User: The target is a YolD-like protein from Gracilibacillus: MEKDMEKPILSVDQLEEMETTLNEALENSLPVTIKYHKNKRIHQVTGSIKTPKNGKITIVTSDDILFINIGEIIGVNTL
The starting binder is a nanobody, numbered sequentially along its chain: QVQLVESGGGLVQPGRSLRLSCAASGYHIIFFGKAWYRQAPGKQRELVASIIFFGLTNYADSVKGRFTISRDNGKNTVYLQMNSLKPEDTAVYYCNVYNGDYWGQGTQVTVSS

A model of the two together, with the target as the first chain:
């Protein structure tokens, strides 16, 4: 049973760093790990991203395709 | 290949509104923030408004409350809604990608009686 968590407040610098990481990953076809806050919980997924659509980022894993609301993203790292 | 195309400029009377559009193409600029700049004759190009991919906006003091920047990430398009236009808003308006050297060719906005 997981505890509810408040969504972290990100600085302008953190948001800009995430933008840079996303663009680098898309340009260089690098997988990313995305942290996101949804339903009062923090989730993490690793995969390949595609162009955002309808306010969501598509991430393709080995087993699944997920759609993550842009507003829910709290961290992005390349592997 | 990156391309930015501005549209929506024109000649209007003071107090009227215009809506500028910037259609962007190029996959490697999709997550970058975008901005509107303007340049009046004999003046330096100045930032008017910017929006990062995650939605934070910034405005020049001279346009706050009158101009609104927005985006449509599904179309890779950014807009500038310009209300209560004044003669001092007369300029060529340029779209720019925040983290690169990509600029459009500009669209003329003229506010005159």
């Amino acid at each position: 049973m997981e505890k509810d968590m408040e969504k972290p407040i990100l600085s302008v610098d953190q948001l800009e760093e995430m933008e840079t990481t996303l663009n680098e990953a898309l340009e260089n076809s690098l997988p990313v790990t995305i942290k996101y806050h949804k339903n009062k919980r923090i989730h993490q997924v690793t995969g390949s991203i595609k162009t955002p659509k309808n306010g969501k980022i598509t991430i393709v894993t080995s087993d699944d395709i997920l759609f993550i609301n842009i507003g829910e993203i709290i961290g992005v790292n390349t592997l | 290949q990156v391309q930015l195309v501005e549209s929506g400029g024109g000649l209007v009377q003071p107090g009227r509104s215009l809506r500028l559009s910037c259609a962007a193409s190029g996959y490697h600029i999709i997550f970058f923030g975008k901005a509107w700049y303007r340049q009046a004759p004999g003046k330096q190009r100045e930032l008017v408004a910017s929006i990062i991919f995650f939605g934070l906006t910034n405005y020049a003091d001279s346009v706050k409350g009158r101009f609104t920047i927005s985006r449509d990430n599904g179309k890779n398009t950014v807009y500038l809604q310009m209300n209560s236009l004044k003669p001092e808003d007369t300029a060529v308006y340029y779209c720019n990608v925040y983290n690169g050297d990509y600029w459009g060719q500009g669209t003329q906005v003229t506010v005159s009686s």
Where is the site?

Reply: It follows the target's helical stretch from V12 to E27, which mixes hydrophobic and acidic side chains, and includes nearby P52, I57, I70 and I73. All structures and binding effects here are computed, not measured.

User: Evaluate F32->Y + Y98->R. Binder F32 in CDR1 rests against target N23, and Y98 in CDR3 hydrogen-bonds to target E16.

Reply: This variant probably outperforms the start and becomes the incumbent, the design that further substitutions build on. Y32 keeps the N23 contact, while R98 forms a salt bridge with target E16. Charge pairing plausibly helps, though neither substitution is tested alone.

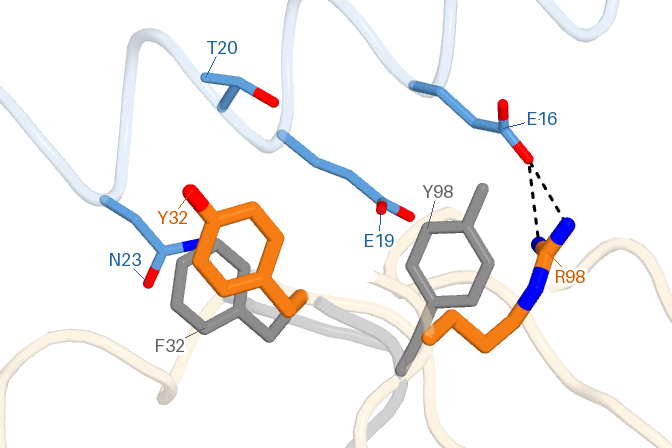
F32->Y + Y98->R, with old side chains gray, new ones orange, and target E16, E19, T20 and N23 blue. Dashes in these pictures mark polar contacts in a single prediction; the description keeps to bonds found in a majority of the models.

User: F54->S: good idea or bad? This CDR2 ring sits among target L15, M18, E19, L22, I70 and I73.

Reply: Bad idea; predicted binding drops sharply. No reliable binding arrangement emerges, presumably because small, polar serine cannot fill that mostly hydrophobic pocket.

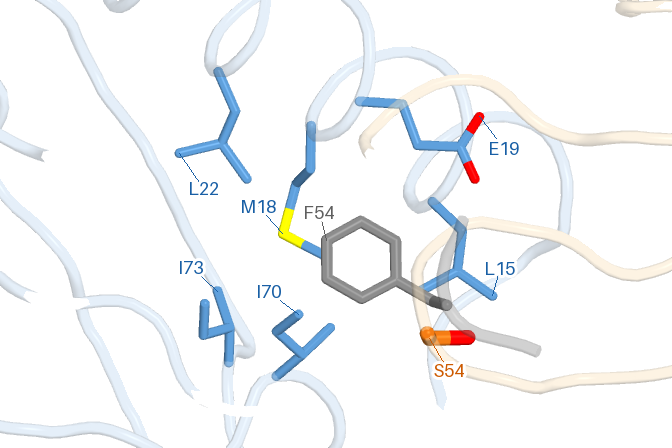
F54->S with target L15, M18, L22, I70 and I73.

User: Is Y32->F + F54->T favourable? Y32 touches target N23, and F54 occupies that pocket.

Reply: No, it is predicted to be strongly unfavourable, with the binder's placement uncertain. The start already had F32, so losing the ring at 54 is the likelier cause.

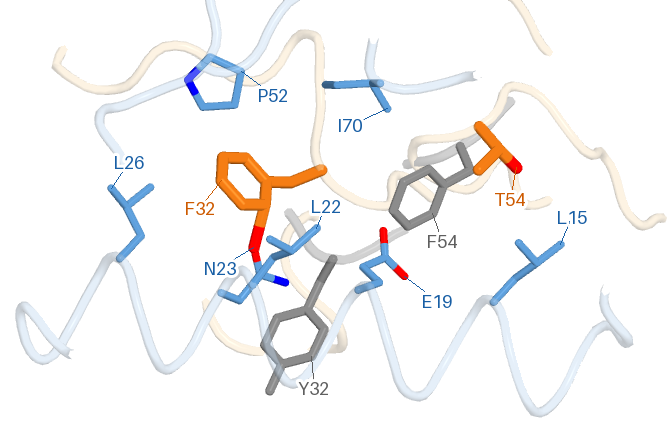
Y32->F + F54->T with target L15, L22, N23 and I70.

User: How does Y32->F + F53->Y + L56->G compare with the incumbent? Y32 meets target N23, F53 lies against target E19, P52 and I70, and L56 grazes target V12.

Reply: It probably underperforms. With three substitutions and no dependable model of the complex, the cause stays open.

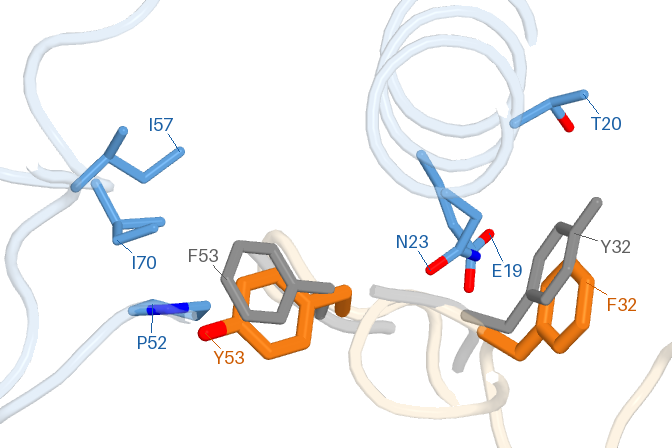
F53->Y + Y32->F with target E19, N23, P52 and I70.

User: I30->G, where isoleucine leans on target T51 and P52: good idea or bad?

Reply: Good idea; predicted affinity rises, and G30 is carried forward. It only brushes target N23, L26, T51 and P52, and binder Y27 loses its packing against target L26. The contacts don't explain the gain; perhaps glycine lets CDR1 adopt an easier conformation.

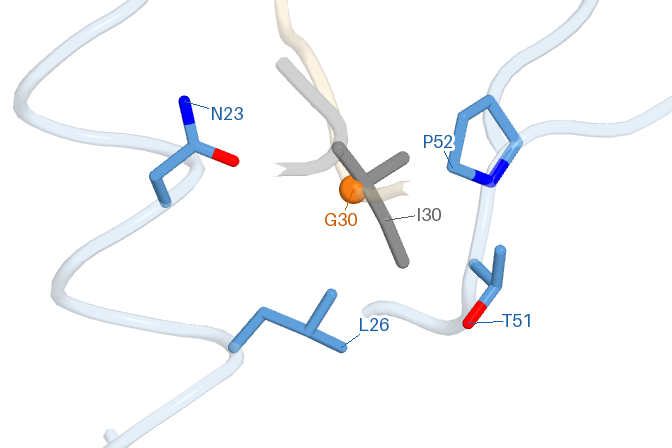
I30->G with target N23, L26, T51 and P52.

User: Would F54->L be favourable, in the pocket lined by target L15, M18, L22, I70 and I73?

Reply: No, the prediction is highly unfavourable and gives no trustworthy placement. Leucine is hydrophobic too, so the pocket seems to need phenylalanine's size or flat shape as well.

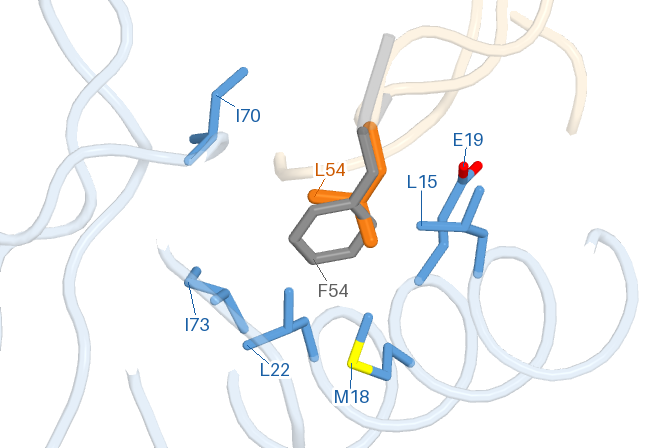
F54->L with target L15, M18, L22, I70 and I73.

User: Evaluate Y32->T + I52->D + F53->L. Y32 contacts target N23, binder I52 contacts target L15, and F53 meets target E19, P52, I57 and I70.

Reply: It probably falls far below the incumbent, and its docking is uncertain. Removing two aromatic rings could hurt, as could bringing aspartate toward an acidic helix.

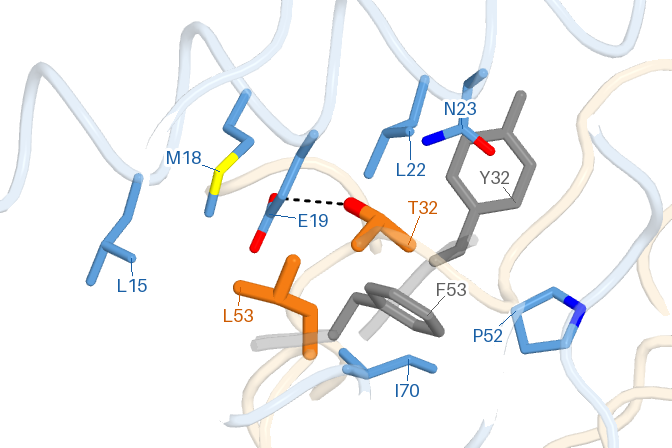
F53->L + Y32->T with target E19, N23, P52 and I70.

User: G30->Y + F54->S: good or bad? G30 skims target N23, L26, T51 and P52, while F54 fills its pocket.

Reply: Bad; computed binding falls steeply, with no convincing complex. F54->S was already damaging alone, so this says little about tyrosine at 30.

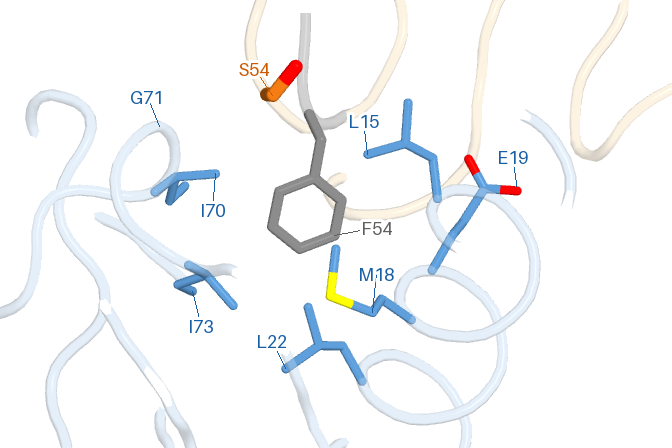
F54->S with target L15, M18, E19, L22 and I70.

User: Is I29->D + N58->R + G100->R favourable? None of the old residues touches the target steadily.

Reply: Yes, it is predicted to be favourable, and all three join the incumbent. R58 just reaches target V12, while D29 and R100 make no steady contact. Added positive charge may suit the acidic site, but these contacts leave the gain unexplained.

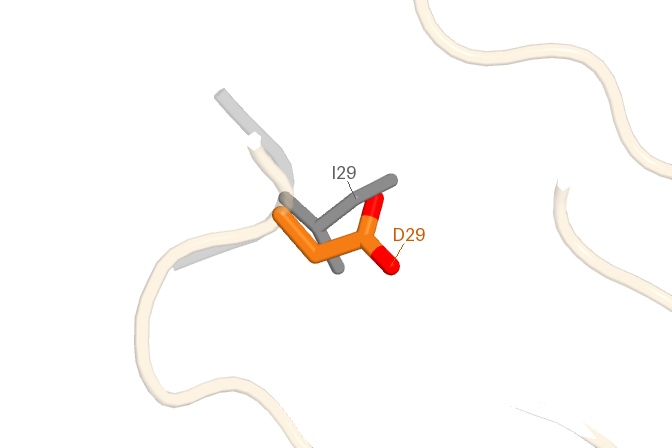
I29->D, with no target residue close enough to draw.

User: Assess F31->M + Y32->W. F31 nestles among target L22, N23, L26, I49, P52 and I57. Y32 touches target N23 and now hydrogen-bonds to target E27.

Reply: It probably underperforms the incumbent. M31 retains a backbone hydrogen bond to target N23 but no longer reaches I49 or I57. W32 touches target E27 without the hydrogen bond. These losses apparently outweigh new links from binder G33 to target E19 and from R58 to target E16.

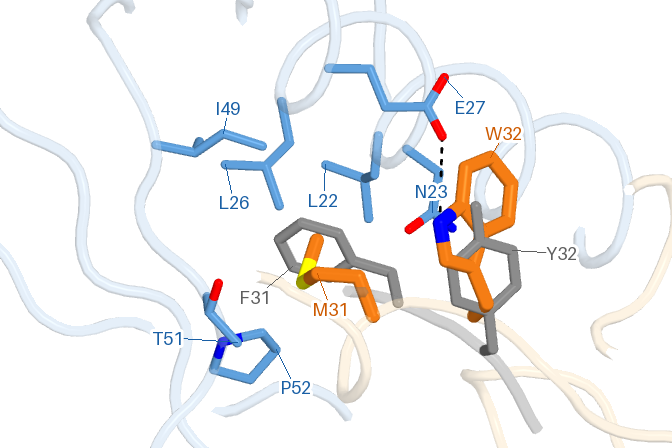
F31->M + Y32->W with target L22, N23, L26, E27 and P52.

User: Y32->N + G33->D: good idea or bad? Y32 engages target N23 and E27, and G33 lightly touches target E19.

Reply: Bad idea; modelled binding drops a long way. N32 only grazes target E19 and N23. D33 makes a backbone hydrogen bond to E19 but puts two negative charges close together. Repulsion and the lost tyrosine contacts may both contribute.

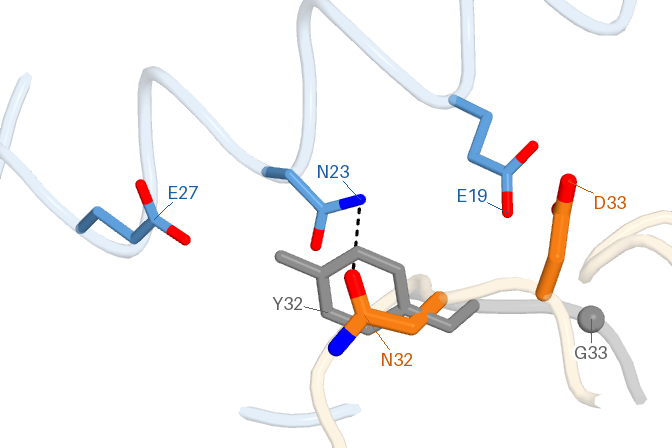
Y32->N + G33->D with target E19, N23 and E27.

User: Is F31->Q + Y32->T a favourable change? F31 covers the patch around target L22, L26 and I49, with Y32 beside target N23 and E27.

Reply: No, it is expected to be unfavourable. The binder shifts, Q31 keeps only target P52, and T32 brushes target N23 and L26. Binder H28 gains contacts with target N23 and E27, seemingly too little to replace the two rings.

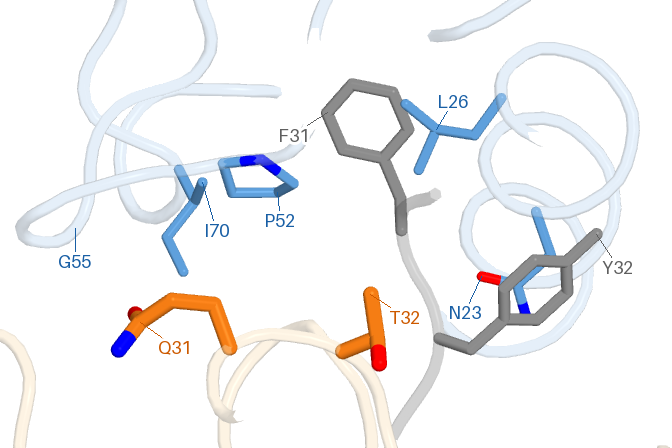
F31->Q + Y32->T with target N23, L26 and P52, the old binder overlaid on the new pose.

User: Evaluate F54->T alone, with F54 still seated between target L15, M18, L22, I70 and I73.

Reply: It probably underperforms by a wide margin. T54 scarcely reaches target L15 and I70, and neighbouring F53 trades target P52 for M18. Binder G33 and I52 gain contacts with target E19, but an underfilled pocket likely dominates.

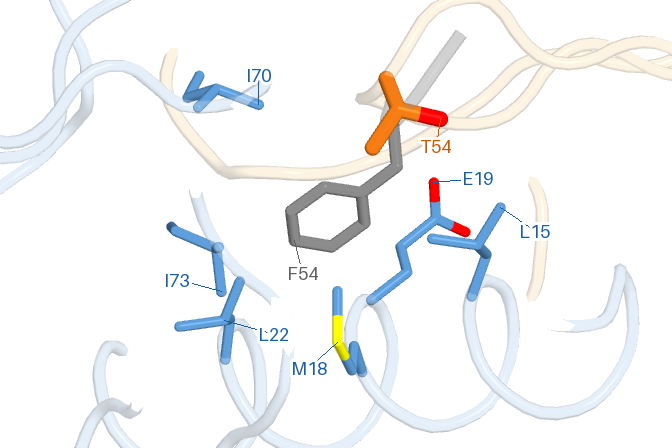
F54->T with target L15, M18, L22, I70 and I73.

User: I52->T + L56->G: good or bad? These CDR2 residues rest on target L15 and V12, respectively.

Reply: Good; predicted affinity rises, and both are kept. T52 sits against target E16, while G56 skims target V12 and L15. Binder R58 now presses on V12 and gains a salt bridge with target D13, and the G33 backbone hydrogen-bonds to target E19. The smaller side chains may give R58 room to settle against the helix.

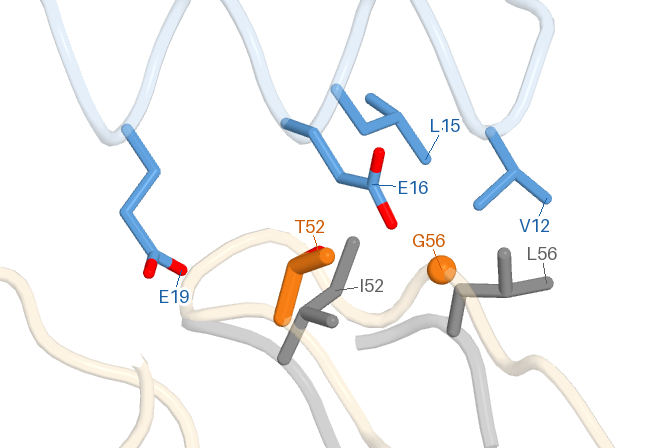
I52->T + L56->G with target V12, L15, E16 and E19.

User: Is Y32->F + R58->K favourable? Y32 contacts target N23 and E27, while R58 touches target V12 and pairs with both D13 and E16.

Reply: No, it is computed to be very unfavourable. F32 keeps target N23 but lacks the hydroxyl for E27. K58 keeps target V12 and the E16 salt bridge but loses D13. Either missing polar link could matter.

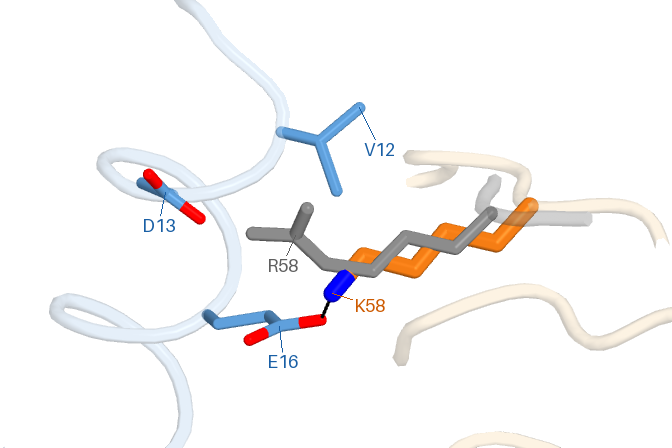
R58->K with target V12, D13 and E16.

User: Compare R58->K + R98->N with the incumbent. R58 forms salt bridges with target D13 and E16, and R98 with target E16 and E19.

Reply: It probably performs far worse. K58 again misses D13, and N98 merely grazes E19, losing both bridges. Arginine's broad, charged tip can span two carboxylates, which may be why it suits these positions.

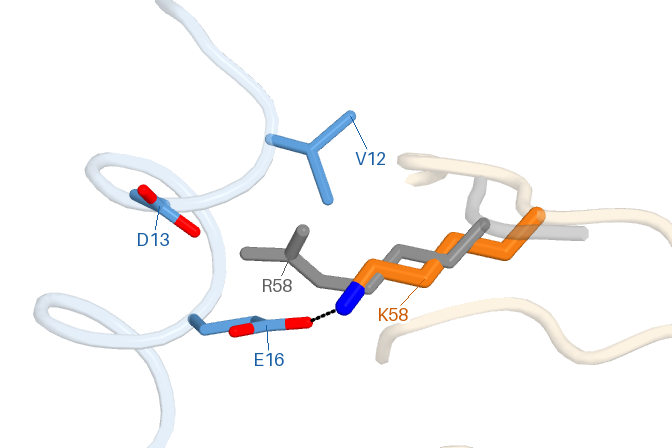
R58->K with target V12, D13 and E16.

User: N99->I: good idea or bad? This CDR3 asparagine makes faint contact with target E19.

Reply: Bad idea; predicted binding drops. I99 lies against E19, while T52 gains packing with target L15 and R98 with target E16. The added contacts don't explain the loss, though crowding a carboxylate with a nonpolar group may be costly.

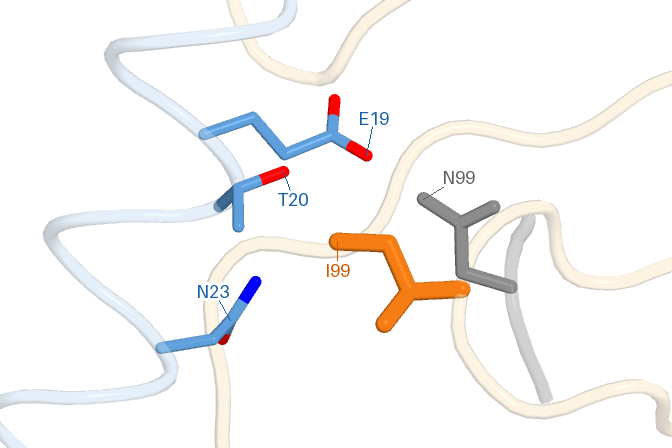
N99->I with target E19, T20 and N23.

User: Which design is best overall?

Reply: The incumbent, carrying I29->D + I30->G + F32->Y + I52->T + L56->G + N58->R + Y98->R + G100->R, is predicted to bind far better than the start, with a confidently modelled interface.
Its sequence is: QVQLVESGGGLVQPGRSLRLSCAASGYHDGFYGKAWYRQAPGKQRELVASITFFGGTRYADSVKGRFTISRDNGKNTVYLQMNSLKPEDTAVYYCNVRNRDYWGQGTQVTVSS

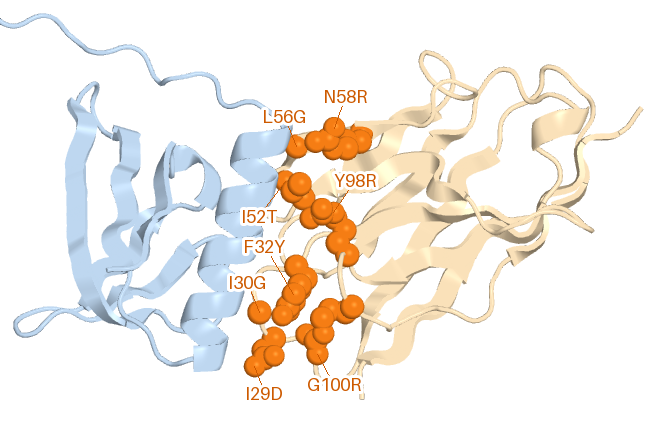
The whole final complex, with the target pale blue, the binder pale orange and side chains that differ from the start as orange spheres.

User: What does this target want from a binder?

Reply: The predictions favour an aromatic core. The clearest case is binder F54, in the pocket of target L15, M18, L22, I70 and I73, where serine, threonine and leucine each fare far worse. F31 covers the patch around target L26, I49 and I57, and F53 lies against target E19, P52 and I70.

Around that core, they favour partners for the target's acids: R58 for D13 and E16, R98 for E16 and E19, and Y32 for E27. Support for these three, as for F31 and F53, comes from combined substitutions. Small residues suit the binder's other CDR positions 30, 52 and 56, the last two tested as a pair.

They argue against shrinking the aromatic anchors, replacing those arginines, placing aspartate beside the acidic helix, or setting isoleucine at 99 against target E19.